The starting design is an 88-residue minibinder that rests its second and third helices against its target, a sequence from the sensor histidine kinase RcsC of unclassified Methanosarcinaceae.

Target: MCGIDLGGLIFLGKILLVEDNSMNRELVKDILETFDCDVVGVEDGFKALSLIEKNEFDLILIDINLPKMNGVELAQKIRNSGYKYGKLVALTANECTLSGQRFQDVGFDGHIQKPFQINDFRKKVEKYLS

Starting design: PSEAEELDAEIAELVAKVMALIRDPRKEAAVLETVDFLKANPFADDDEEASEADKKLINKLLTKSRKKFIKNLEELLVELEAEAAANQ

Here is the predicted structure of the unmutated complex.
Amino acid sequence: MCGIDLGGLIFLGKILLVEDNSMNRELVKDILETFDCDVVGVEDGFKALSLIEKNEFDLILIDINLPKMNGVELAQKIRNSGYKYGKLVALTANECTLSGQRFQDVGFDGHIQKPFQINDFRKKVEKYLS
Amino acid sequence: PSEAEELDAEIAELVAKVMALIRDPRKEAAVLETVDFLKANPFADDDEEASEADKKLINKLLTKSRKKFIKNLEELLVELEAEAAANQ
Repeated sequence: MCGIDLGGLIFLGKILLVEDNSMNRELVKDILETFDCDVVGVEDGFKALSLIEKNEFDLILIDINLPKMNGVELAQKIRNSGYKYGKLVALTANECTLSGQRFQDVGFDGHIQKPFQINDFRKKVEKYLS
Repeated sequence: PSEAEELDAEIAELVAKVMALIRDPRKEAAVLETVDFLKANPFADDDEEASEADKKLINKLLTKSRKKFIKNLEELLVELEAEAAANQ
């Protein structure tokens, strides 16, 4: 069973969304909830690291452009912590990392390019949760 | 005009005013990111596989987001105009 049992509610998956833009974080969270996902949104990598200490997520969506600790650094810290649950997926305007590395070479299982259309986003999220 | 068209026109007007005054690169990037996201998701998303209930829910969320963005842009514009006046 993925996610929280809320009186018979079954979620498709439990998702951690790491995004510093509060408008985009709230909208993406609301969209994911229409996909029947249980979503926790945080604004930075330090809060994300605190949550994975106590929680298992089926998918972690990480915006690359985070203040202080960028998304690549966050992904590496998650992998180095021994966290091994679910998928790590980058949200990025770019097709590769800033240094031209592939996302899978720096700790990600994949990426979703921004901006995205909602129907395309749904299909990609369902793929990573399957 | 429809509510969607009125909201998009209001957003365009506010964005133009904000961009004329904004100087903080992080705030600028945040505004542009939200503009790009809303441009990628017009009010009427025609996914053949989505139910009419799902489409209605998504359109409601997009309208809510547009209204919230307008409010945030209005607040930001007040701040930017005050800063510009103080620097004259």

All structures and effects here are computed rather than measured, with each outcome drawn from a comparison of predicted interfaces.

The middle of the interface is hydrophobic. Binder Phe37 lies against target Leu27, Ile31 and Phe116, binder Leu61 against target Asp30 and Ile31, and binder Ile58 and Leu62 against target Ile118. Around this patch, binder Arg26 and Glu33 form salt bridges with target Asp20 and Lys114, respectively, and binder Asn41 hydrogen bonds to the target's backbone. Each mutant is built on and compared with the template, meaning the best design so far.

For the mutation L61Y, the predicted binding is weaker than the template's. In helix 3, leucine touches target Asp30 and Ile31. Tyrosine keeps both, reaches target Leu27 and Ile118, and hydrogen bonds to the Leu27 backbone. Added contacts need not help: a large ring with a polar tip may cost more to accommodate here than it returns. Leu61 stays.

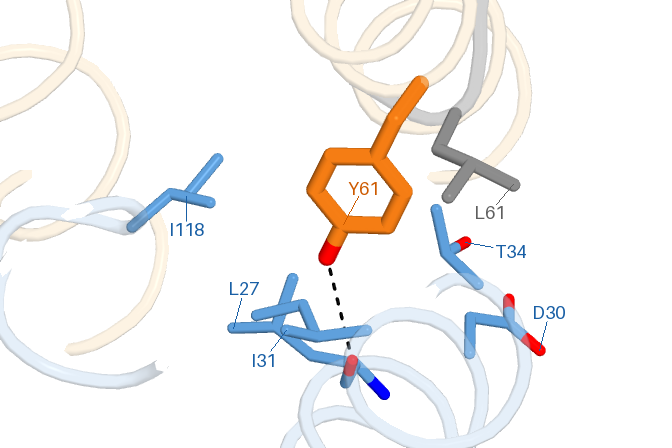
L61Y, with the old side chain in gray, the new one in orange, and target Leu27, Asp30, Ile31, Thr34 and Ile118 in blue. These views use one predicted model apiece and draw its polar contacts as dashes; some don't hold up in repeat predictions, and the text doesn't count them.

If A12S and N72Y are tested together, the mutant is expected to come out ahead of the template. Position 12, in helix 1, has no lasting target contact with either side chain. In helix 3, Asn72 only grazes target Met23, whereas tyrosine settles against it, and binder Leu57 also gains contact with target Phe35. An aromatic ring covering methionine is the likelier explanation, although neither mutation is tested alone. Both are carried forward.

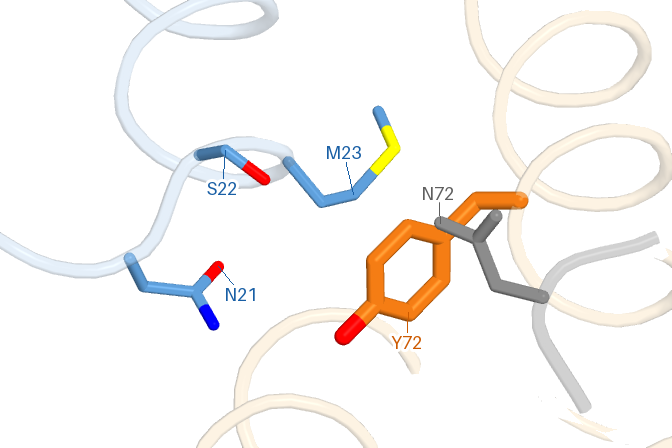
N72Y beside target Asn21, Ser22 and Met23.

Introduced together into helix 2, A30L and E33D give a lower predicted affinity. Leucine keeps alanine's contact with target Asn21 and adds Met23. Aspartate, one carbon shorter than glutamate, loses the hydrogen bond and packing with target Asn24 and the salt bridge to Lys114. Binder Leu57 also parts from target Phe35. Lost reach at position 33, extra bulk at position 30, or both could be responsible. Neither mutation is kept.

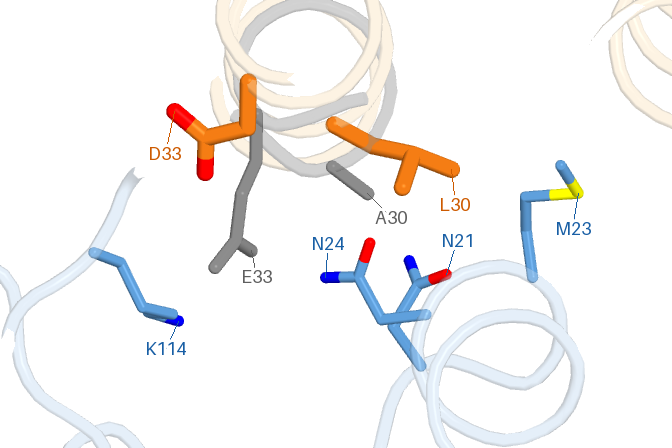
A30L and E33D with target Asn21, Met23, Asn24 and Lys114.

Consider S65I, which is predicted to improve binding. The small, polar serine in helix 3 hardly reaches target Met23 and Leu27. Isoleucine lies against target Leu27 and Ile31, and its branched hydrocarbon plausibly fills space over this hydrophobic patch. Elsewhere, binder Asp36 and Leu61 gain contacts with target Pro115 and Thr34, respectively, while binder Ala40 loses a backbone hydrogen bond to target Gln117. S65I joins the template.

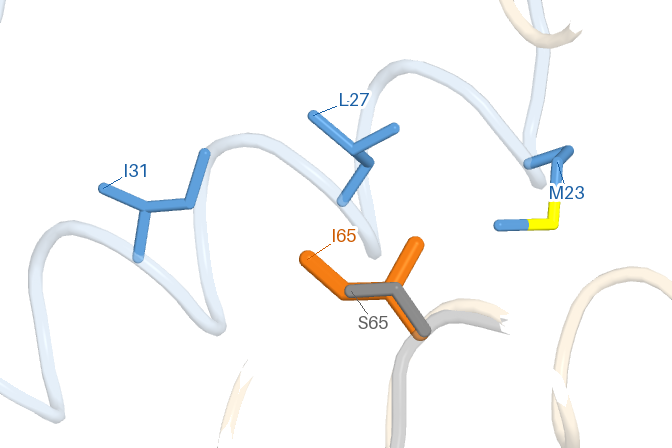
S65I facing target Met23, Leu27 and Ile31.

The next mutation is A40N, and modelled binding holds. At the end of helix 2, alanine and asparagine both touch target Pro115, so the new amide appears to find no partner of its own. Binder Arg26 gains a hydrogen bond to target Asn65 without shifting the outcome. The template keeps alanine.

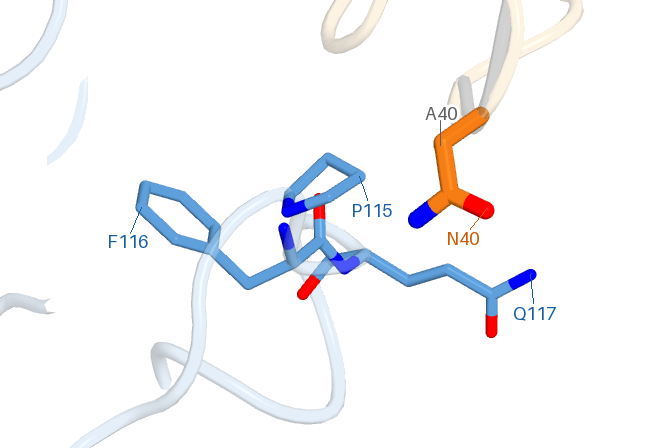
A40N near target Pro115, Phe116 and Gln117.

For F37M, the computed verdict is neutral for binding. From helix 2, phenylalanine touches target Leu27, Ile31, Phe116 and Ile118. Methionine retains Leu27 and Phe116 and trades the two isoleucines for Lys114 and Pro115. A flexible hydrophobic chain can apparently stand in for the ring, but it offers no advantage, and Phe37 remains.

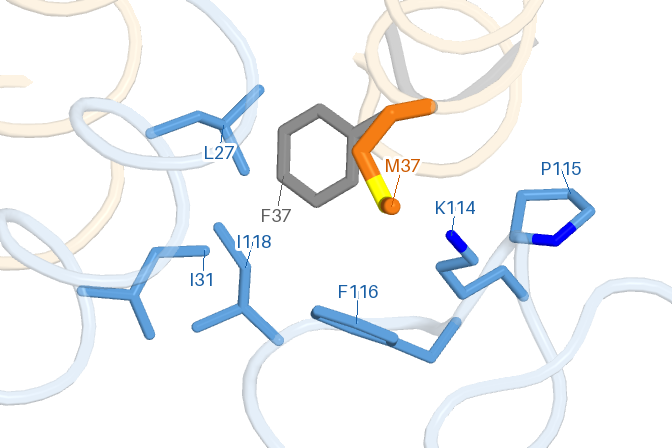
F37M among target Leu27, Ile31, Lys114, Pro115, Phe116 and Ile118.

With the mutation F43S, predicted binding improves relative to the template. Neither side chain at this loop position makes a steady target contact, so direct contacts do not explain the gain. Farther along the loop, binder Glu49 forms a new salt bridge with target Lys123. Replacing a bulky hydrophobic residue with a small polar one may let the loop settle differently. F43S is carried forward.

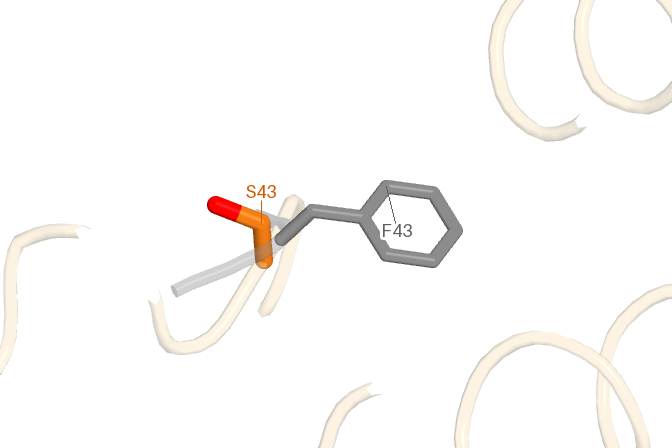
F43S, with no target residue near enough to be drawn.

If D47N and E49Y are tested as a pair, they are predicted to finish level with the template. Both remove a negative charge from the binder's loop. Asp47 hydrogen bonds to target Asn119, which asparagine merely brushes, and Glu49 pairs with target Lys123, whereas tyrosine finds no steady partner. These polar links seem dispensable, which cautions against crediting the Glu49 salt bridge for the effect of F43S. The template is unchanged.

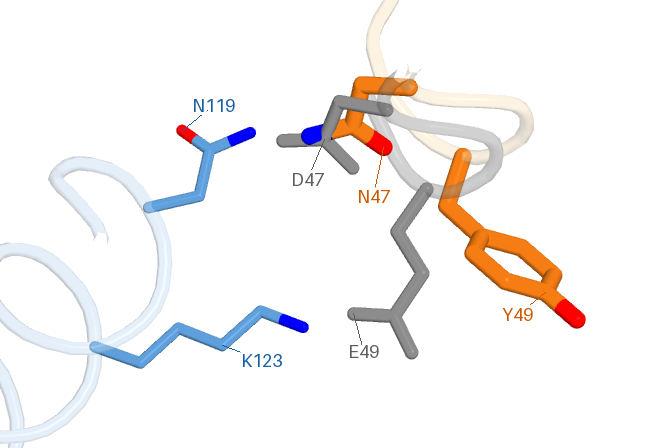
D47N and E49Y with target Asn119 and Lys123.

Introduced into the binder, N41I gives a severely compromised predicted affinity. Just after helix 2, Asn41 hydrogen bonds to the backbone of target Phe116 and Ile118 and lies against Gln117 and Ile118. The isoleucine side chain cannot form such bonds and retains only the Ile118 packing. Binder Arg26 also loses its hold on target Asp20, Asn65 and Pro67, while binder Ala30, Glu33 and Thr34 gain hydrogen bonds to target Asn21. Such widespread change suggests that the asparagine helps position all of helix 2. Asn41 stays.

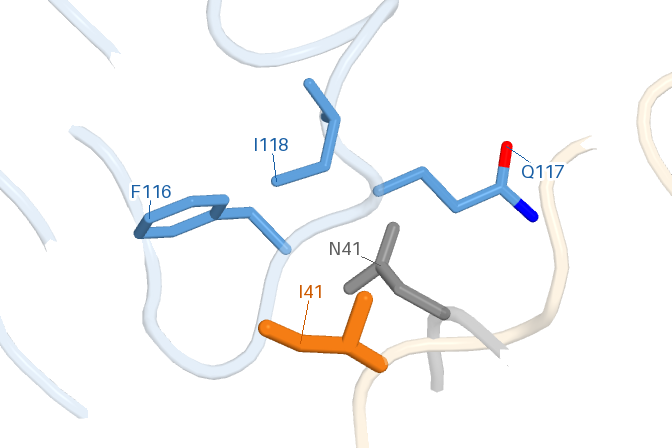
N41I against target Phe116, Gln117 and Ile118.

Consider K64R, which tends to leave modelled binding alone. Lysine in helix 3 forms a salt bridge with target Asp30, while arginine hydrogen bonds to target Thr34 instead. The positive charge is preserved and one polar contact replaces another, apparently an even trade. Lys64 is retained.

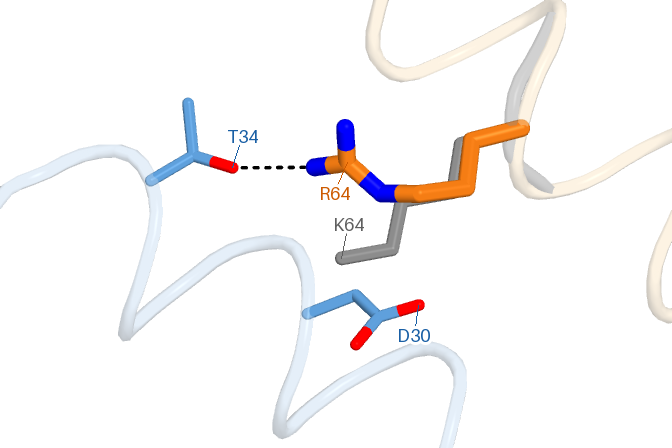
K64R beside target Asp30 and Thr34.

Next comes A40T, for which predicted binding holds steady. In the current template, alanine only skims target Pro115, Phe116 and Gln117. Threonine makes firmer contact with Gln117, but a little extra packing on this target loop seems to count for little, and the mutation is set aside.

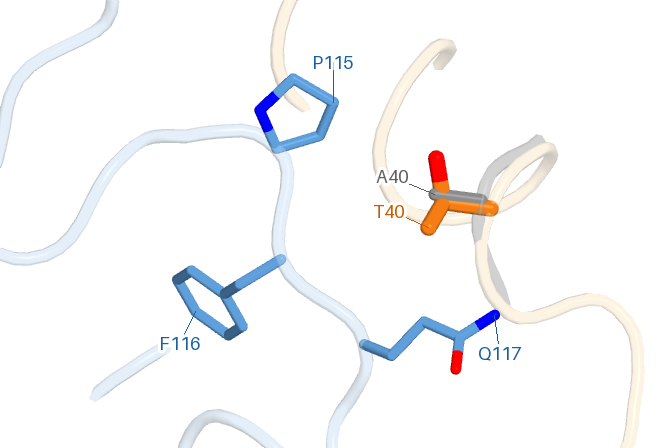
A40T alongside target Pro115, Phe116 and Gln117.

The verdict on E33Y is a neutral effect on predicted binding. Glutamate hydrogen bonds to target Asn24 and pairs with Lys114, but it also sits near the like charges of target Glu19 and Asp63. Tyrosine gives up both bonds and the charge while still touching Asn24 and Lys114. Lost attraction and relieved repulsion may roughly cancel. Glu33 remains.

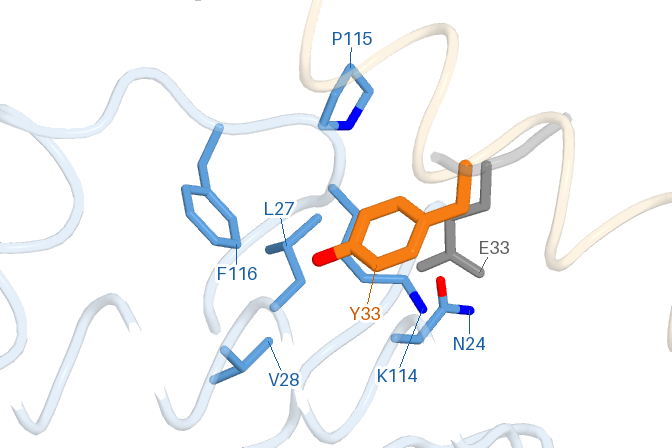
E33Y with target Asn24, Leu27, Val28, Lys114, Pro115 and Phe116.

For A40M combined with L61V, computed binding is essentially unchanged. Methionine rests on target Pro115, Phe116 and Gln117, which alanine scarcely reaches. Valine keeps leucine's contact with target Asp30 but loses Ile31 and Thr34, while binder Ile65 picks up contact with target Ile31. The mutations may each be harmless or may offset one another. Neither is carried forward.

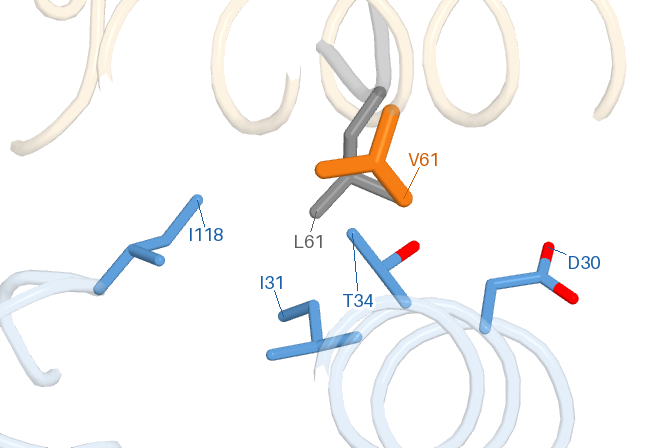
L61V facing target Asp30, Ile31, Thr34 and Ile118.

If E33I is tested, it is expected to come out level with the template. Like tyrosine, isoleucine sheds glutamate's charge and polar bonds yet stays against target Asn24 and Lys114. Reaching these residues may therefore matter more than charge, a reading consistent with the weaker mutant that contained the short Asp33. The template keeps glutamate.

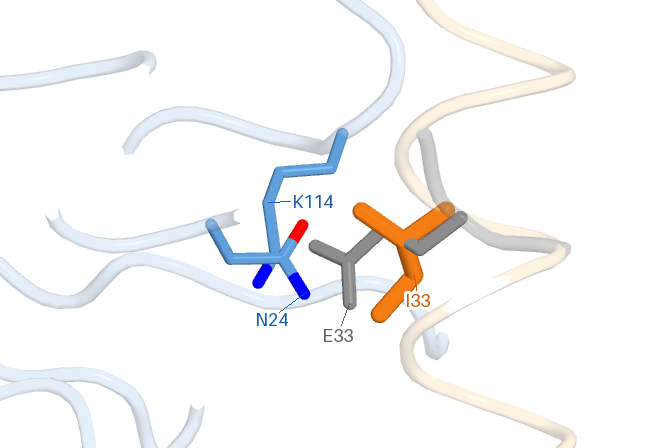
E33I next to target Asn24 and Lys114.

Introduced together, I65M and Y72T reduce the predicted affinity. Methionine keeps isoleucine's contact with target Leu27 and adds Ile31. Threonine still touches target Met23 but lacks the hydrogen bond to Asn21 that tyrosine makes in this template. Among other shifts, binder Asn41 loses packing with target Ile118, and binder Lys64 its salt bridge to target Asp30. Losing the tyrosine is a plausible cause, but methionine's flexibility could also contribute. Ile65 and Tyr72 stay.

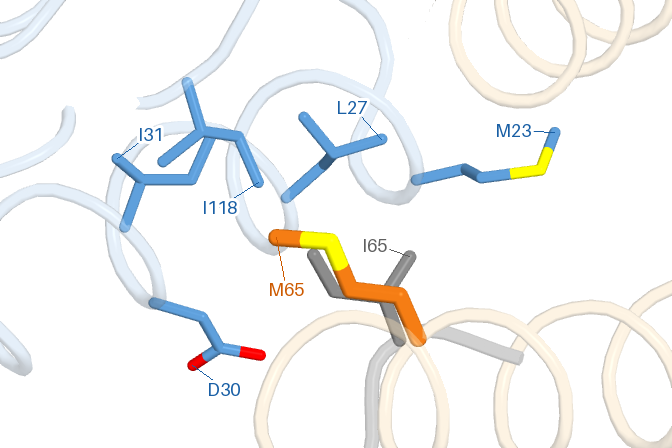
I65M among target Met23, Leu27, Asp30, Ile31 and Ile118.

Consider L61H, which is predicted to worsen binding greatly. Leucine spans target Asp30, Ile31 and Thr34, whereas histidine touches only Thr34. Binder Lys64 and Asp47 also lose their respective bonds to target Asp30 and Asn119. Lost packing alone is an incomplete explanation, since valine also loses contacts and is tolerated alongside A40M. Taken with L61Y, the result suggests that this site suits aliphatic side chains better than rigid rings bearing polar groups. Leu61 is retained.

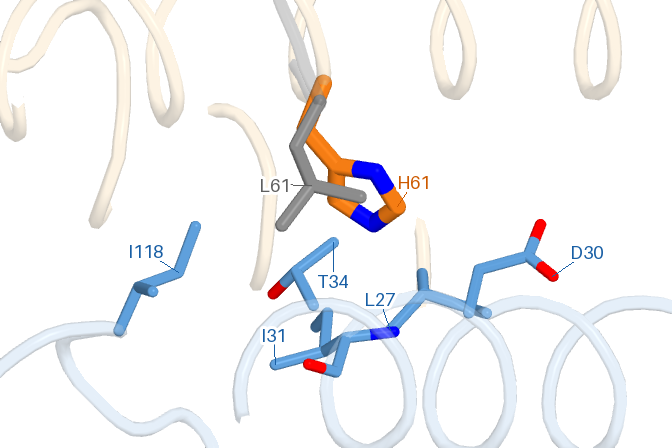
L61H with target Leu27, Asp30, Ile31, Thr34 and Ile118.

For T34F, the modelled verdict is neutral. Threonine in helix 2 touches target Met23 and hydrogen bonds to Asn24. Phenylalanine keeps Met23 and exchanges the bond for contact with Leu27. Binder Ala30 gains a backbone hydrogen bond to target Asn24, while binder Phe69 and Lys64 lose their links to target Met23 and Asp30. The changes appear to balance, and Thr34 stays.

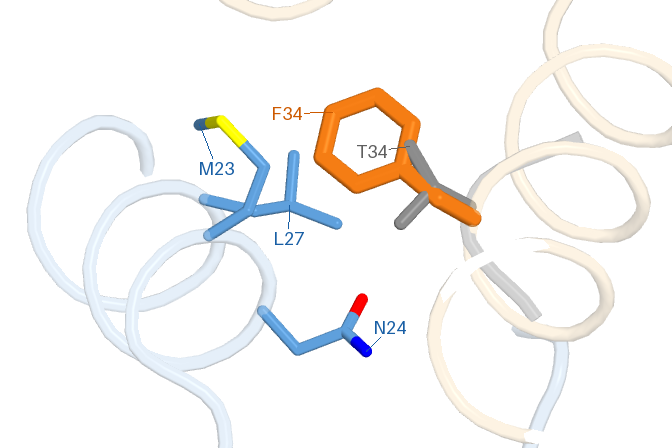
T34F beside target Met23, Asn24 and Leu27.

The best design overall is the template established by F43S. It carries A12S, F43S, S65I and N72Y, is predicted to bind far better than the start, and has a confidently modelled interface.

Final design: PSEAEELDAEISELVAKVMALIRDPRKEAAVLETVDFLKANPSADDDEEASEADKKLINKLLTKIRKKFIKYLEELLVELEAEAAANQ

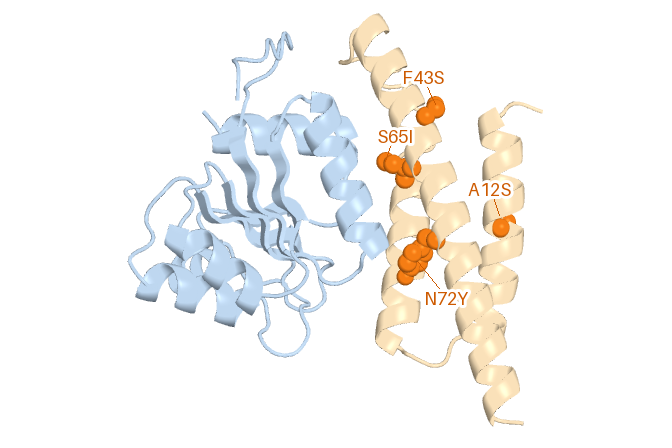
The final complex, with the target in pale blue, the binder in pale orange, and side chains that differ from the start as orange spheres.

Against this target, the predictions favor hydrophobic cover over its Met23, Leu27, Ile31 and Ile118. On the binder, that means phenylalanine or methionine at 37, an aliphatic residue such as leucine at 61, and isoleucine over serine at 65, with the untested Ile58 and Leu62 alongside. Tyrosine at 72 also appears useful, though the evidence comes only from paired mutations. The polar residue with the strongest support is binder Asn41, which bonds to the backbone of target Phe116 and Ile118. Away from direct contact, serine is preferred to phenylalanine at binder position 43.

The predictions are more permissive at binder positions 34, 40, 47, 49 and 64, and at 33 when the side chain still reaches target Asn24 and Lys114. They argue against replacing the Asn41 amide with a hydrophobic group, placing a polar ring at 61, or pairing A30L with E33D or I65M with Y72T.